# Fitting a minibinder to a plant kinase surface

The surface this binder covers combines a short beta strand, a stretch of helix and neighboring loops, with many isoleucines and leucines among a few charged residues. It belongs to a putative non-specific serine/threonine protein kinase from the legumes' 50 kb inversion clade.

Target sequence: MLHILNRKMRIFMTLLLCFSSQMFMHYMPSATVTLALSSAIDEHALLALKEKLTNGVQDSLPSWNESLHFCEWQGVECGRRHMRVSVLHLENQNLGGTLGPSLGNLTFLRMLNLSNVNLHGEIPKQVGRLKRLQVLDLRFNHLLGEIPIELANCTNIKVICLAFNQLIGRIPACFG

Starting 70-residue minibinder: MKKYDFFALFYDEKKKELIIYPFENLKKLIEFLNKKKLNLIFLGIAKGPPKIKGIPYKILDENGKILKEK

Predicted structure:
């Protein structure tokens, strides 16, 4: 028995089964079914991001739970028409974790601000899936490694702020 | 002649000025960033010519030749 699946994953799987059912298709317009599946994708992506961003610390991001619709979660803004995540801003708090690959599933994201949140690790290559992304602000973290070339796939990008990390431009000790 | 669309911005702490490298596209800019090791603080990337006020700056080609300064 798959009792170990979290409740939201089971809801997502239930919606997929209902989508394939002729009875469900009769009672729900196509736009409503599409919106419900898209909402589950964003919610699942945000919960996976939370796990990485907080290193699994339960008390971080306490509004990110099933008692609220994800568009009401702290730092989450949705587009009015499509109700998909368009802005994620969690700046200036101690999250302490990493930026996980599920970021690439927030395909409507226009702005990401995770400045000064004590991030570690690398920028995930999945950032390149964010075709609507215009602003990426990751300043004042401990990010390391190379900037992923996949970032060039963000065809709507306008600004990338990466100051005060450990990505590039690291100084050897010896000019003095 | 050259069409510059993306700009890599750095800060030179010793001279207290911005150093800006222009590129035709983001891919070339990222390849430059990952290949070069510069003794400068990397600030970020902007699409289109940045509007700089109140701070001296230089725009350099990839070989370090000055294309513009103010």
């Amino acid at each position: 028995m798959l009792h170990i699946l979290n409740r939201k994953m089971r809801i997502f799987m239930t919606l997929l089964l209902c989508f394939s059912s002729q009875m469900f298709m009769h009672y729900m317009p196509s736009a409503t079914v599409t919106l419900a599946l898209s909402s589950a994708i964003d919610e699942h992506a945000l919960l996976a991001l939370k796990e990485k961003l907080t290193n699994g610390v339960q008390d971080s991001l306490p509004s990110w739970n099933e008692s609220l619709h994800f568009c009401e979660w702290q730092g989450v803004e949705c587009g009015r028409r499509h109700m998909r995540v368009s802005v994620l801003h969690l700046e200036n708090q101690n999250l302490g974790g990493t930026l996980g690959p599920s970021l690439g599933n927030l395909t409507f994201l226009r702005m990401l601000n995770l400045s000064n949140v004590n991030l570690h690790g690398e920028i995930p290559k999945q950032v390149g899936r964010l075709k609507r992304l215009q602003v990426l602000d990751l300043r004042f973290n401990h990010l390391l490694g190379e900037i992923p070339i996949e970032l060039a796939n963000c065809t709507n990008i306008k600004v990338i702020c990466l100051a005060f990390n450990q990505l590039i431009g690291r100084i050897p000790a010896c000019f003095g | 002649m050259k069409k510059y669309d993306f700009f890599a911005l750095f800060y030179d702490e010793k001279k207290k000025e911005l150093i800006i490298y222009p590129f035709e596209n983001l891919k070339k800019l990222i390849e430059f960033l990952n290949k070069k090791k510069l003794n400068l603080i990397f600030l970020g990337i902007a699409k289109g010519p940045p509007k700089i006020k109140g701070i001296p700056y230089k725009i350099l080609d990839e070989n370090g030749k000055i294309l513009k300064e103010k």

All structures and binding effects here are computed predictions rather than laboratory measurements. Each variant is compared with the baseline, the best design so far. Mutations are always in the binder, and residues numbered above 70 are the target's.

## Variant 1

Problem: Is isoleucine 30 to tryptophan harmful or helpful to the complex?

Solution: Very harmful, the prediction says. Ile30, on the binder's helix, nestles against the target's Ile147, Ile149, Leu151 and Ala152. With tryptophan, no reliable binding arrangement emerges, probably because its double ring is too bulky.

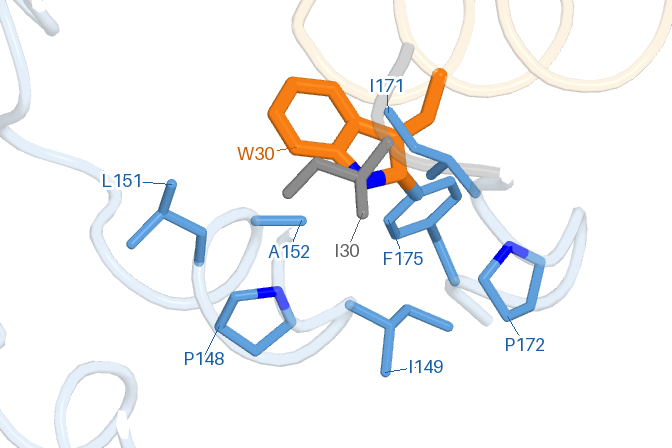
Isoleucine 30 to tryptophan, with the old side chain gray, the new one orange and target residues, including Ile149 and Leu151, blue. Dashes in these pictures mark polar contacts in a single prediction; some don't hold up in repeat predictions, and the text doesn't count them.

## Variant 2

Problem: What does proline 22 to alanine do to affinity?

Solution: Predicted affinity stays about level, so the baseline stands. Neither residue at this second-strand position holds a target contact, although the binder's Glu31 now leans on Ile149.

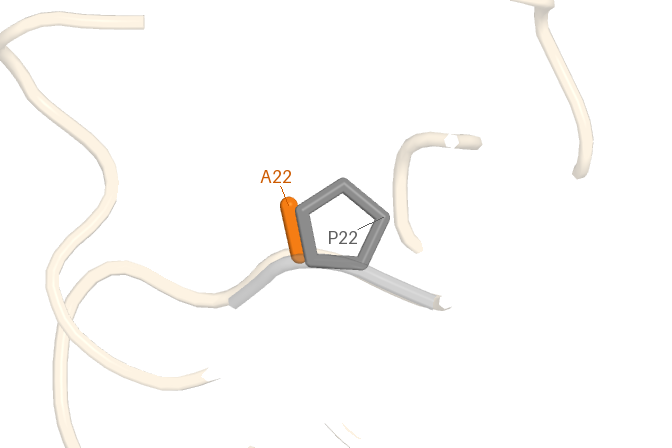
Proline 22 to alanine, with no target residue close enough to draw.

## Variant 3

Problem: Before asparagine 34 to aspartate goes on an order sheet, does it hurt binding?

Solution: Yes, predicted binding suffers badly. The helix residue Asn34 rests against Glu146 and hydrogen-bonds to the Ile147 backbone. Aspartate lacks the amide donor and may repel Glu146, which could explain why no convincing complex forms.

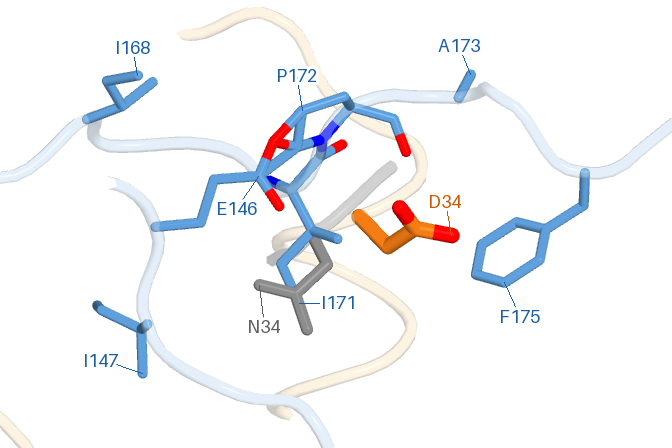
Asparagine 34 to aspartate, near target Glu146 and Ile147.

## Variant 4

Problem: True or false: leucine 38 to proline, isoleucine 41 to phenylalanine and leucine 43 to phenylalanine together cost binding.

Solution: True; modelled binding drops. On the third strand, Phe41 gains contact with Phe164, but position 43 loses its backbone hydrogen bonds to Leu162 and Ala163. Loop position 38 stops brushing Gly169 and Arg170, and the binder shifts.

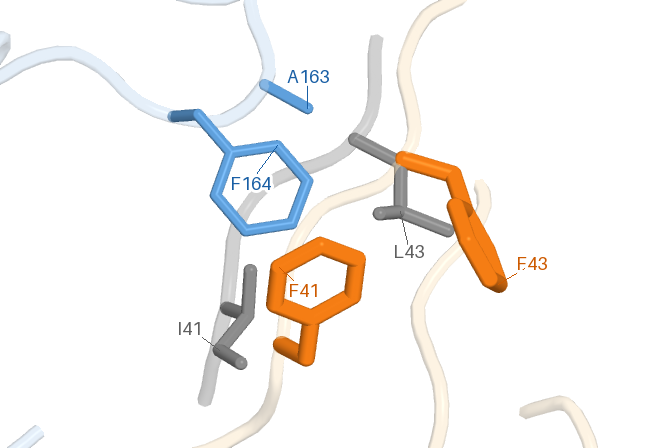
Leucine 43 and isoleucine 41 to phenylalanine, near target Ala163 and Phe164.

## Variant 5

Problem: Would isoleucine 20 to valine, isoleucine 45 to proline and leucine 67 to isoleucine strengthen the grip?

Solution: No, the predicted grip is far weaker, with no dependable placement. Of these positions, only Ile45 steadily contacts the target, packing and pairing backbones with Ile160. Proline has no backbone NH and distorts strands, making it the likeliest cause.

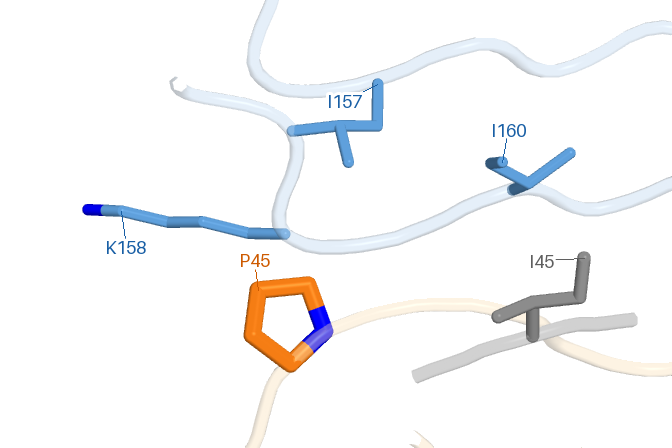
Isoleucine 45 to proline, overlaid on the baseline pose near target Lys158 and Ile160.

## Variant 6

Problem: Do phenylalanine 6 to tryptophan, lysine 36 to leucine and proline 49 to isoleucine improve complementarity?

Solution: No, computed binding worsens sharply and placement becomes uncertain. Phe6, on the first strand, sits against Ile157, while the other two lack steady contacts. Tryptophan may crowd that spot, though its effect is not isolated.

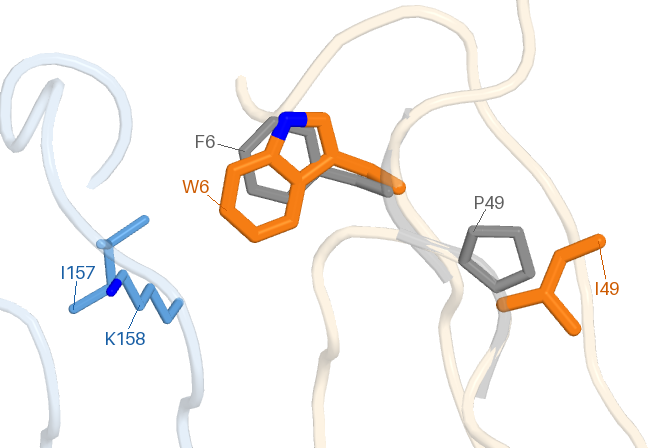
Phenylalanine 6 to tryptophan and proline 49 to isoleucine, overlaid on the baseline pose near target Ile157 and Lys158.

## Variant 7

Problem: Are leucine 26 to valine, lysine 37 to aspartate and phenylalanine 42 to isoleucine harmful or helpful?

Solution: Very harmful in the prediction, which finds no trustworthy complex. In the baseline, Leu26 meets Ala152 and Ile160, Phe42 covers Leu162 and Ile168, and Lys37 has no steady partner. Smaller, beta-branched side chains may leave those nonpolar patches underfilled.

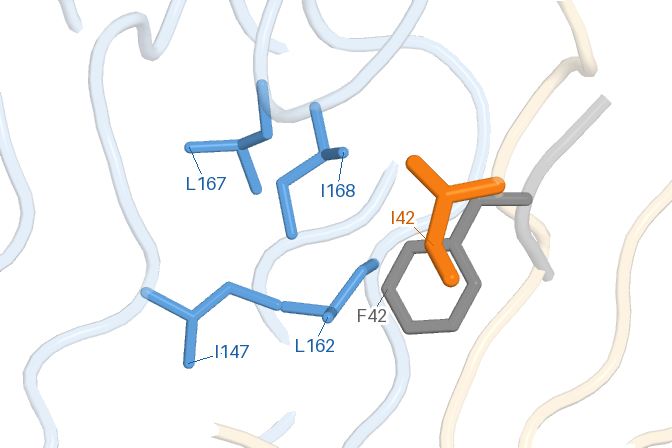
Phenylalanine 42 to isoleucine, near target Leu162 and Ile168.

## Variant 8

Problem: What do isoleucine 30 to valine, asparagine 34 to histidine and glycine 44 to valine do to affinity?

Solution: They reduce predicted affinity and leave the docking unresolved. Valine 30 may fall short of the patch around Ile149, and histidine may miss the Ile147 hydrogen bond. Valine 44 adds bulk where glycine skims Ile160, Cys161 and Leu162.

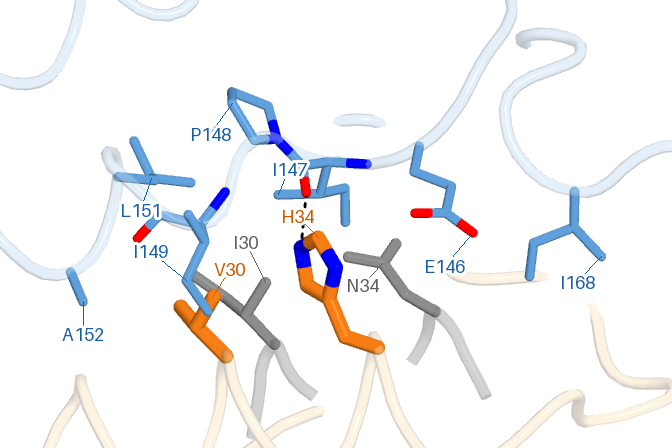
Isoleucine 30 to valine and asparagine 34 to histidine, near target Glu146, Ile147 and Ile149.

## Variant 9

Problem: Do asparagine 34 to arginine, asparagine 39 to lysine and alanine 46 to tyrosine hurt binding?

Solution: Yes, modelled binding suffers, and no clear arrangement remains. In the baseline, Asn34 bonds to Ile147, Asn39 rests on Ile171 and Ala46 grazes Lys158. Losing the compact amide at 34 plausibly contributes, as in variant 3.

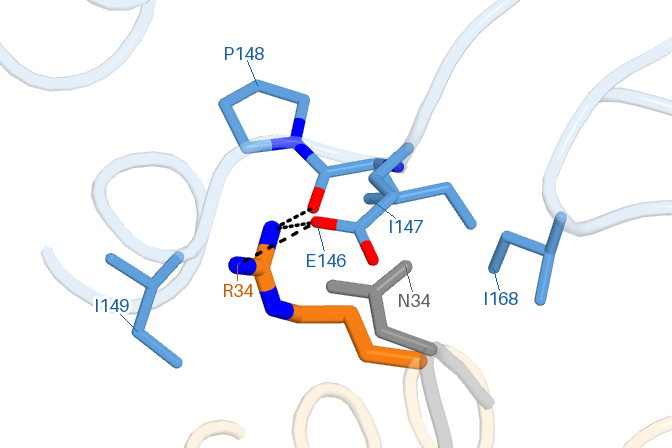
Asparagine 34 to arginine, near target Glu146 and Ile147.

## Variant 10

Problem: True or false: leucine 38 to phenylalanine, phenylalanine 42 to asparagine and leucine 43 to phenylalanine cost binding.

Solution: True; predicted binding falls, without a credible docking. The mutations affect a light loop contact at 38 and a backbone-paired residue at 43. Still, the likeliest trouble is a polar amide replacing the ring over Leu162 and Ile168.

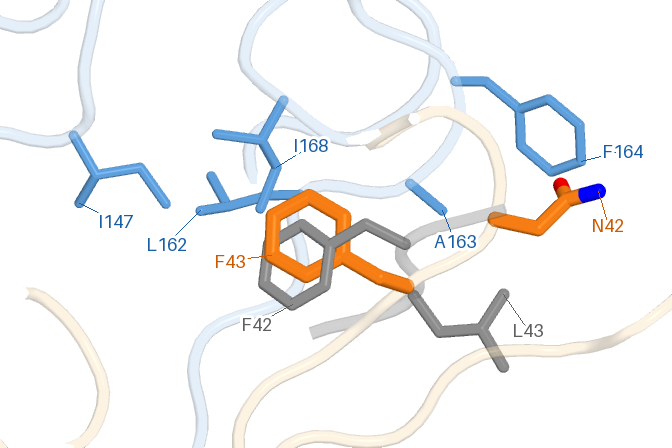
Leucine 43 to phenylalanine and phenylalanine 42 to asparagine, overlaid on the baseline pose near target Leu162, Ala163 and Ile168.

## Variant 11

Problem: Would phenylalanine 6 to tryptophan, glutamate 31 to lysine and isoleucine 41 to phenylalanine strengthen the grip?

Solution: No, the computed grip weakens and the binder's position is unclear. Beforehand, Phe6 contacts Ile157, Glu31 grazes Ile149 and Ile41 has no steady partner. Tryptophan 6 again accompanies a loss, which suggests a poor fit without proving it.

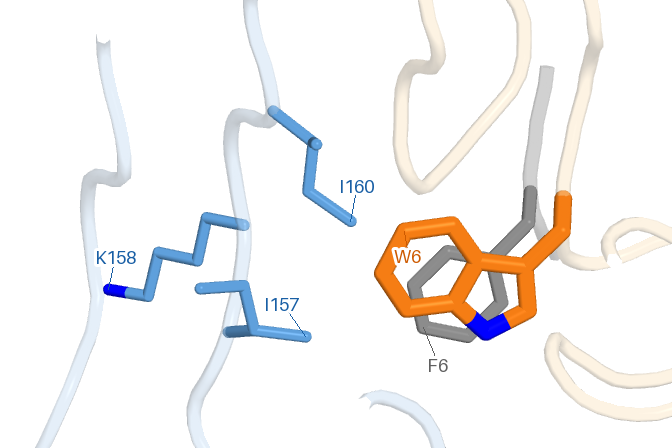
Phenylalanine 6 to tryptophan, near target Ile157 and Ile160.

## Variant 12

Problem: Does phenylalanine 42 to serine improve complementarity?

Solution: No, predicted binding worsens, with no reliable complex. This single mutation isolates position 42: small, polar serine presumably cannot replace the ring's hydrophobic packing against Leu162 and Ile168.

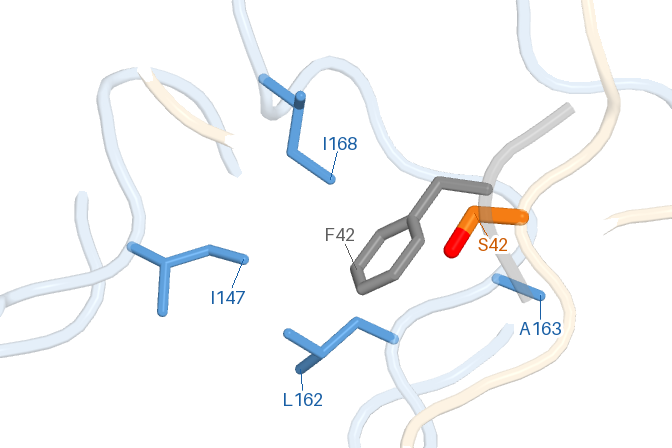
Phenylalanine 42 to serine, near target Leu162 and Ile168.

## Variant 13

Problem: Are leucine 38 to proline, leucine 43 to phenylalanine and alanine 46 to leucine harmful or helpful?

Solution: Helpful, by prediction, and this becomes the baseline. Where Ala46 only grazes Lys158, Leu46 settles against Val159, and the binder's Ile41 gains Pro172. Pro38 brushes Gly169, while position 43 trades its backbone bonds for light contacts. Variant 4 shares the first two mutations, so leucine's longer nonpolar reach may make the difference, although position 41 also differs.

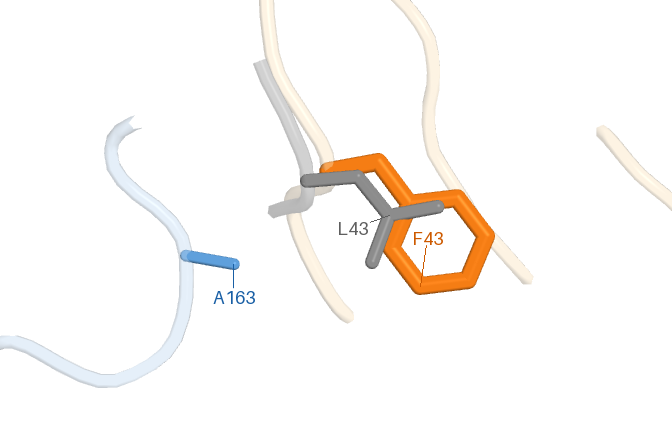
Leucine 43 to phenylalanine, near target Ala163.

## Variant 14

Problem: What do lysine 2 to glycine, proline 22 to alanine and isoleucine 41 to phenylalanine do to affinity?

Solution: They raise predicted affinity, and all carry forward. Positions 2 and 22 make no steady target contact. Phe41 keeps Pro172 and adds Ala163 and Phe164, so its broader ring probably helps. Since it also appears in weaker variants 4 and 11, any benefit may depend on context.

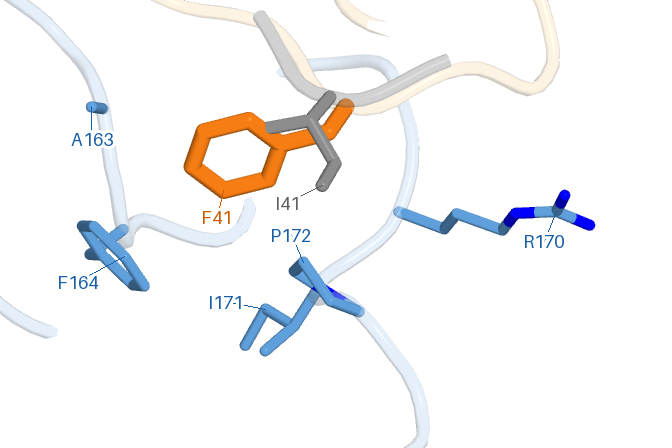
Isoleucine 41 to phenylalanine, near target Ala163, Phe164 and Pro172.

## Variant 15

Problem: Do leucine 18 to phenylalanine, phenylalanine 43 to leucine and lysine 51 to glutamate hurt binding?

Solution: Yes, expected binding suffers. In the current baseline, Phe43 pairs backbones with Leu162 and Ala163, and leucine does likewise. Positions 18 and 51 lack steady partners either way, so the contacts do not explain the loss.

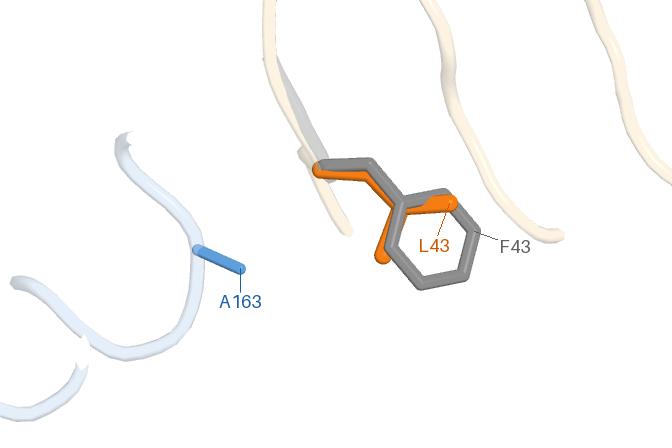
Phenylalanine 43 to leucine, near target Ala163.

## Variant 16

Problem: True or false: phenylalanine 7 to tyrosine, phenylalanine 41 to isoleucine and phenylalanine 43 to leucine cost binding.

Solution: True; modelled binding declines. Ile41 retains Pro172 but gives up Ala163 and Phe164, while backbone pairing at 43 fades to a light touch. Position 7 has no steady target contact, so the third-strand changes seem more likely responsible.

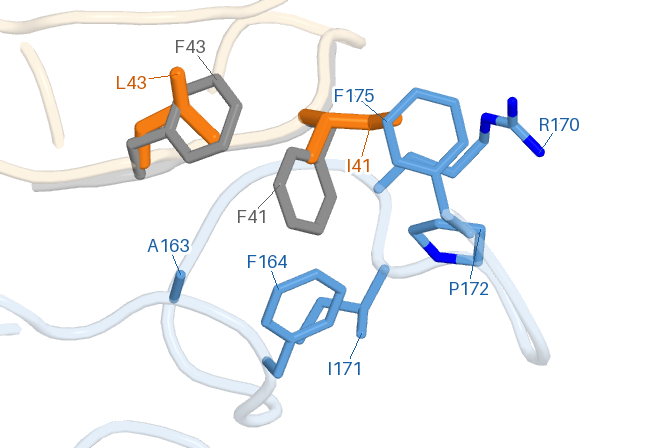
Phenylalanine 43 to leucine and phenylalanine 41 to isoleucine, near target Ala163, Phe164 and Pro172.

## Variant 17

Problem: Would phenylalanine 23 to arginine strengthen the grip?

Solution: Yes, the predicted grip strengthens greatly, and the mutation is kept. The contacts do not explain why: neither residue at this second-strand position steadily touches the target, and the binder's Ile30 even loses Ala152. Arginine might simply suit the binder's own surface better.

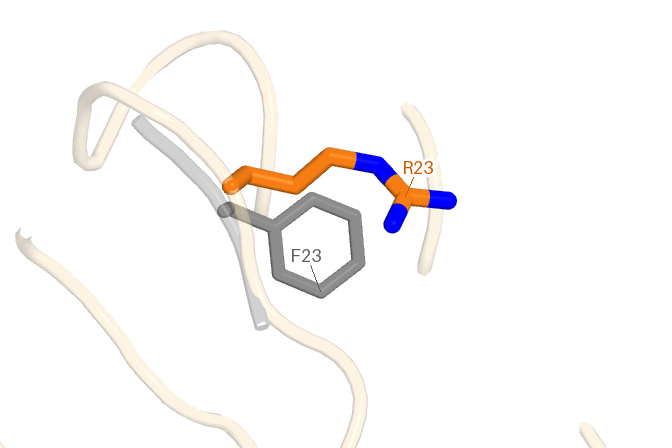
Phenylalanine 23 to arginine, with no target residue close enough to draw.

## What this target wants

The best design is variant 17, predicted to bind far better than the start. It carries Gly2, Ala22, Arg23, Pro38, Phe41, Phe43 and Leu46.

Final sequence: MGKYDFFALFYDEKKKELIIYARENLKKLIEFLNKKKPNLFFFGILKGPPKIKGIPYKILDENGKILKEK

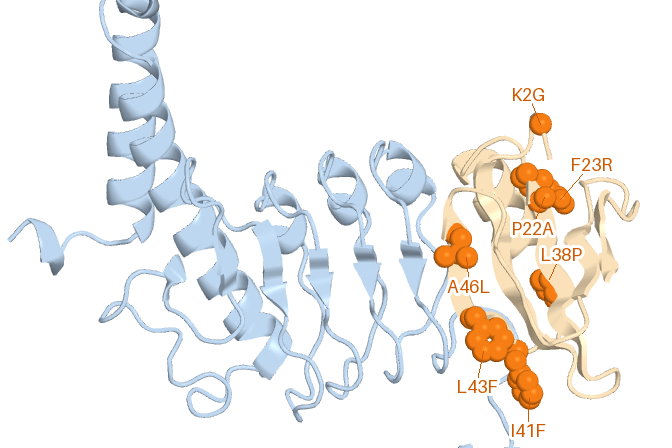
The final complex, with the target pale blue, the binder pale orange and mutated side chains as orange spheres.

The predictions favor a binder strand that pairs with the target's backbone: Phe43 with Leu162 and Ala163, Ile45 with Ile160, and Lys47 with Lys158. Large nonpolar side chains suit this strand, with Phe42 on Ile147, Leu162 and Ile168, Leu46 on Val159, and Phe41 now on Arg170, Ile171 and Pro172.

On the helix, they favor aliphatic Leu26 against Ala152 and Ile160, aliphatic Ile30 against Ile147 and Ile149, and neutral Asn34 bonding to the Ile147 backbone. Elsewhere, Phe6 covers Ile157, Lys37 forms a salt bridge with Glu146, and Arg23 is strongly favored without any steady contact.

The predictions argue against tryptophan at 30, aspartate at 34 and serine at 42. Less certainly, because these come with other mutations, they also disfavor proline at 45 and tryptophan at 6.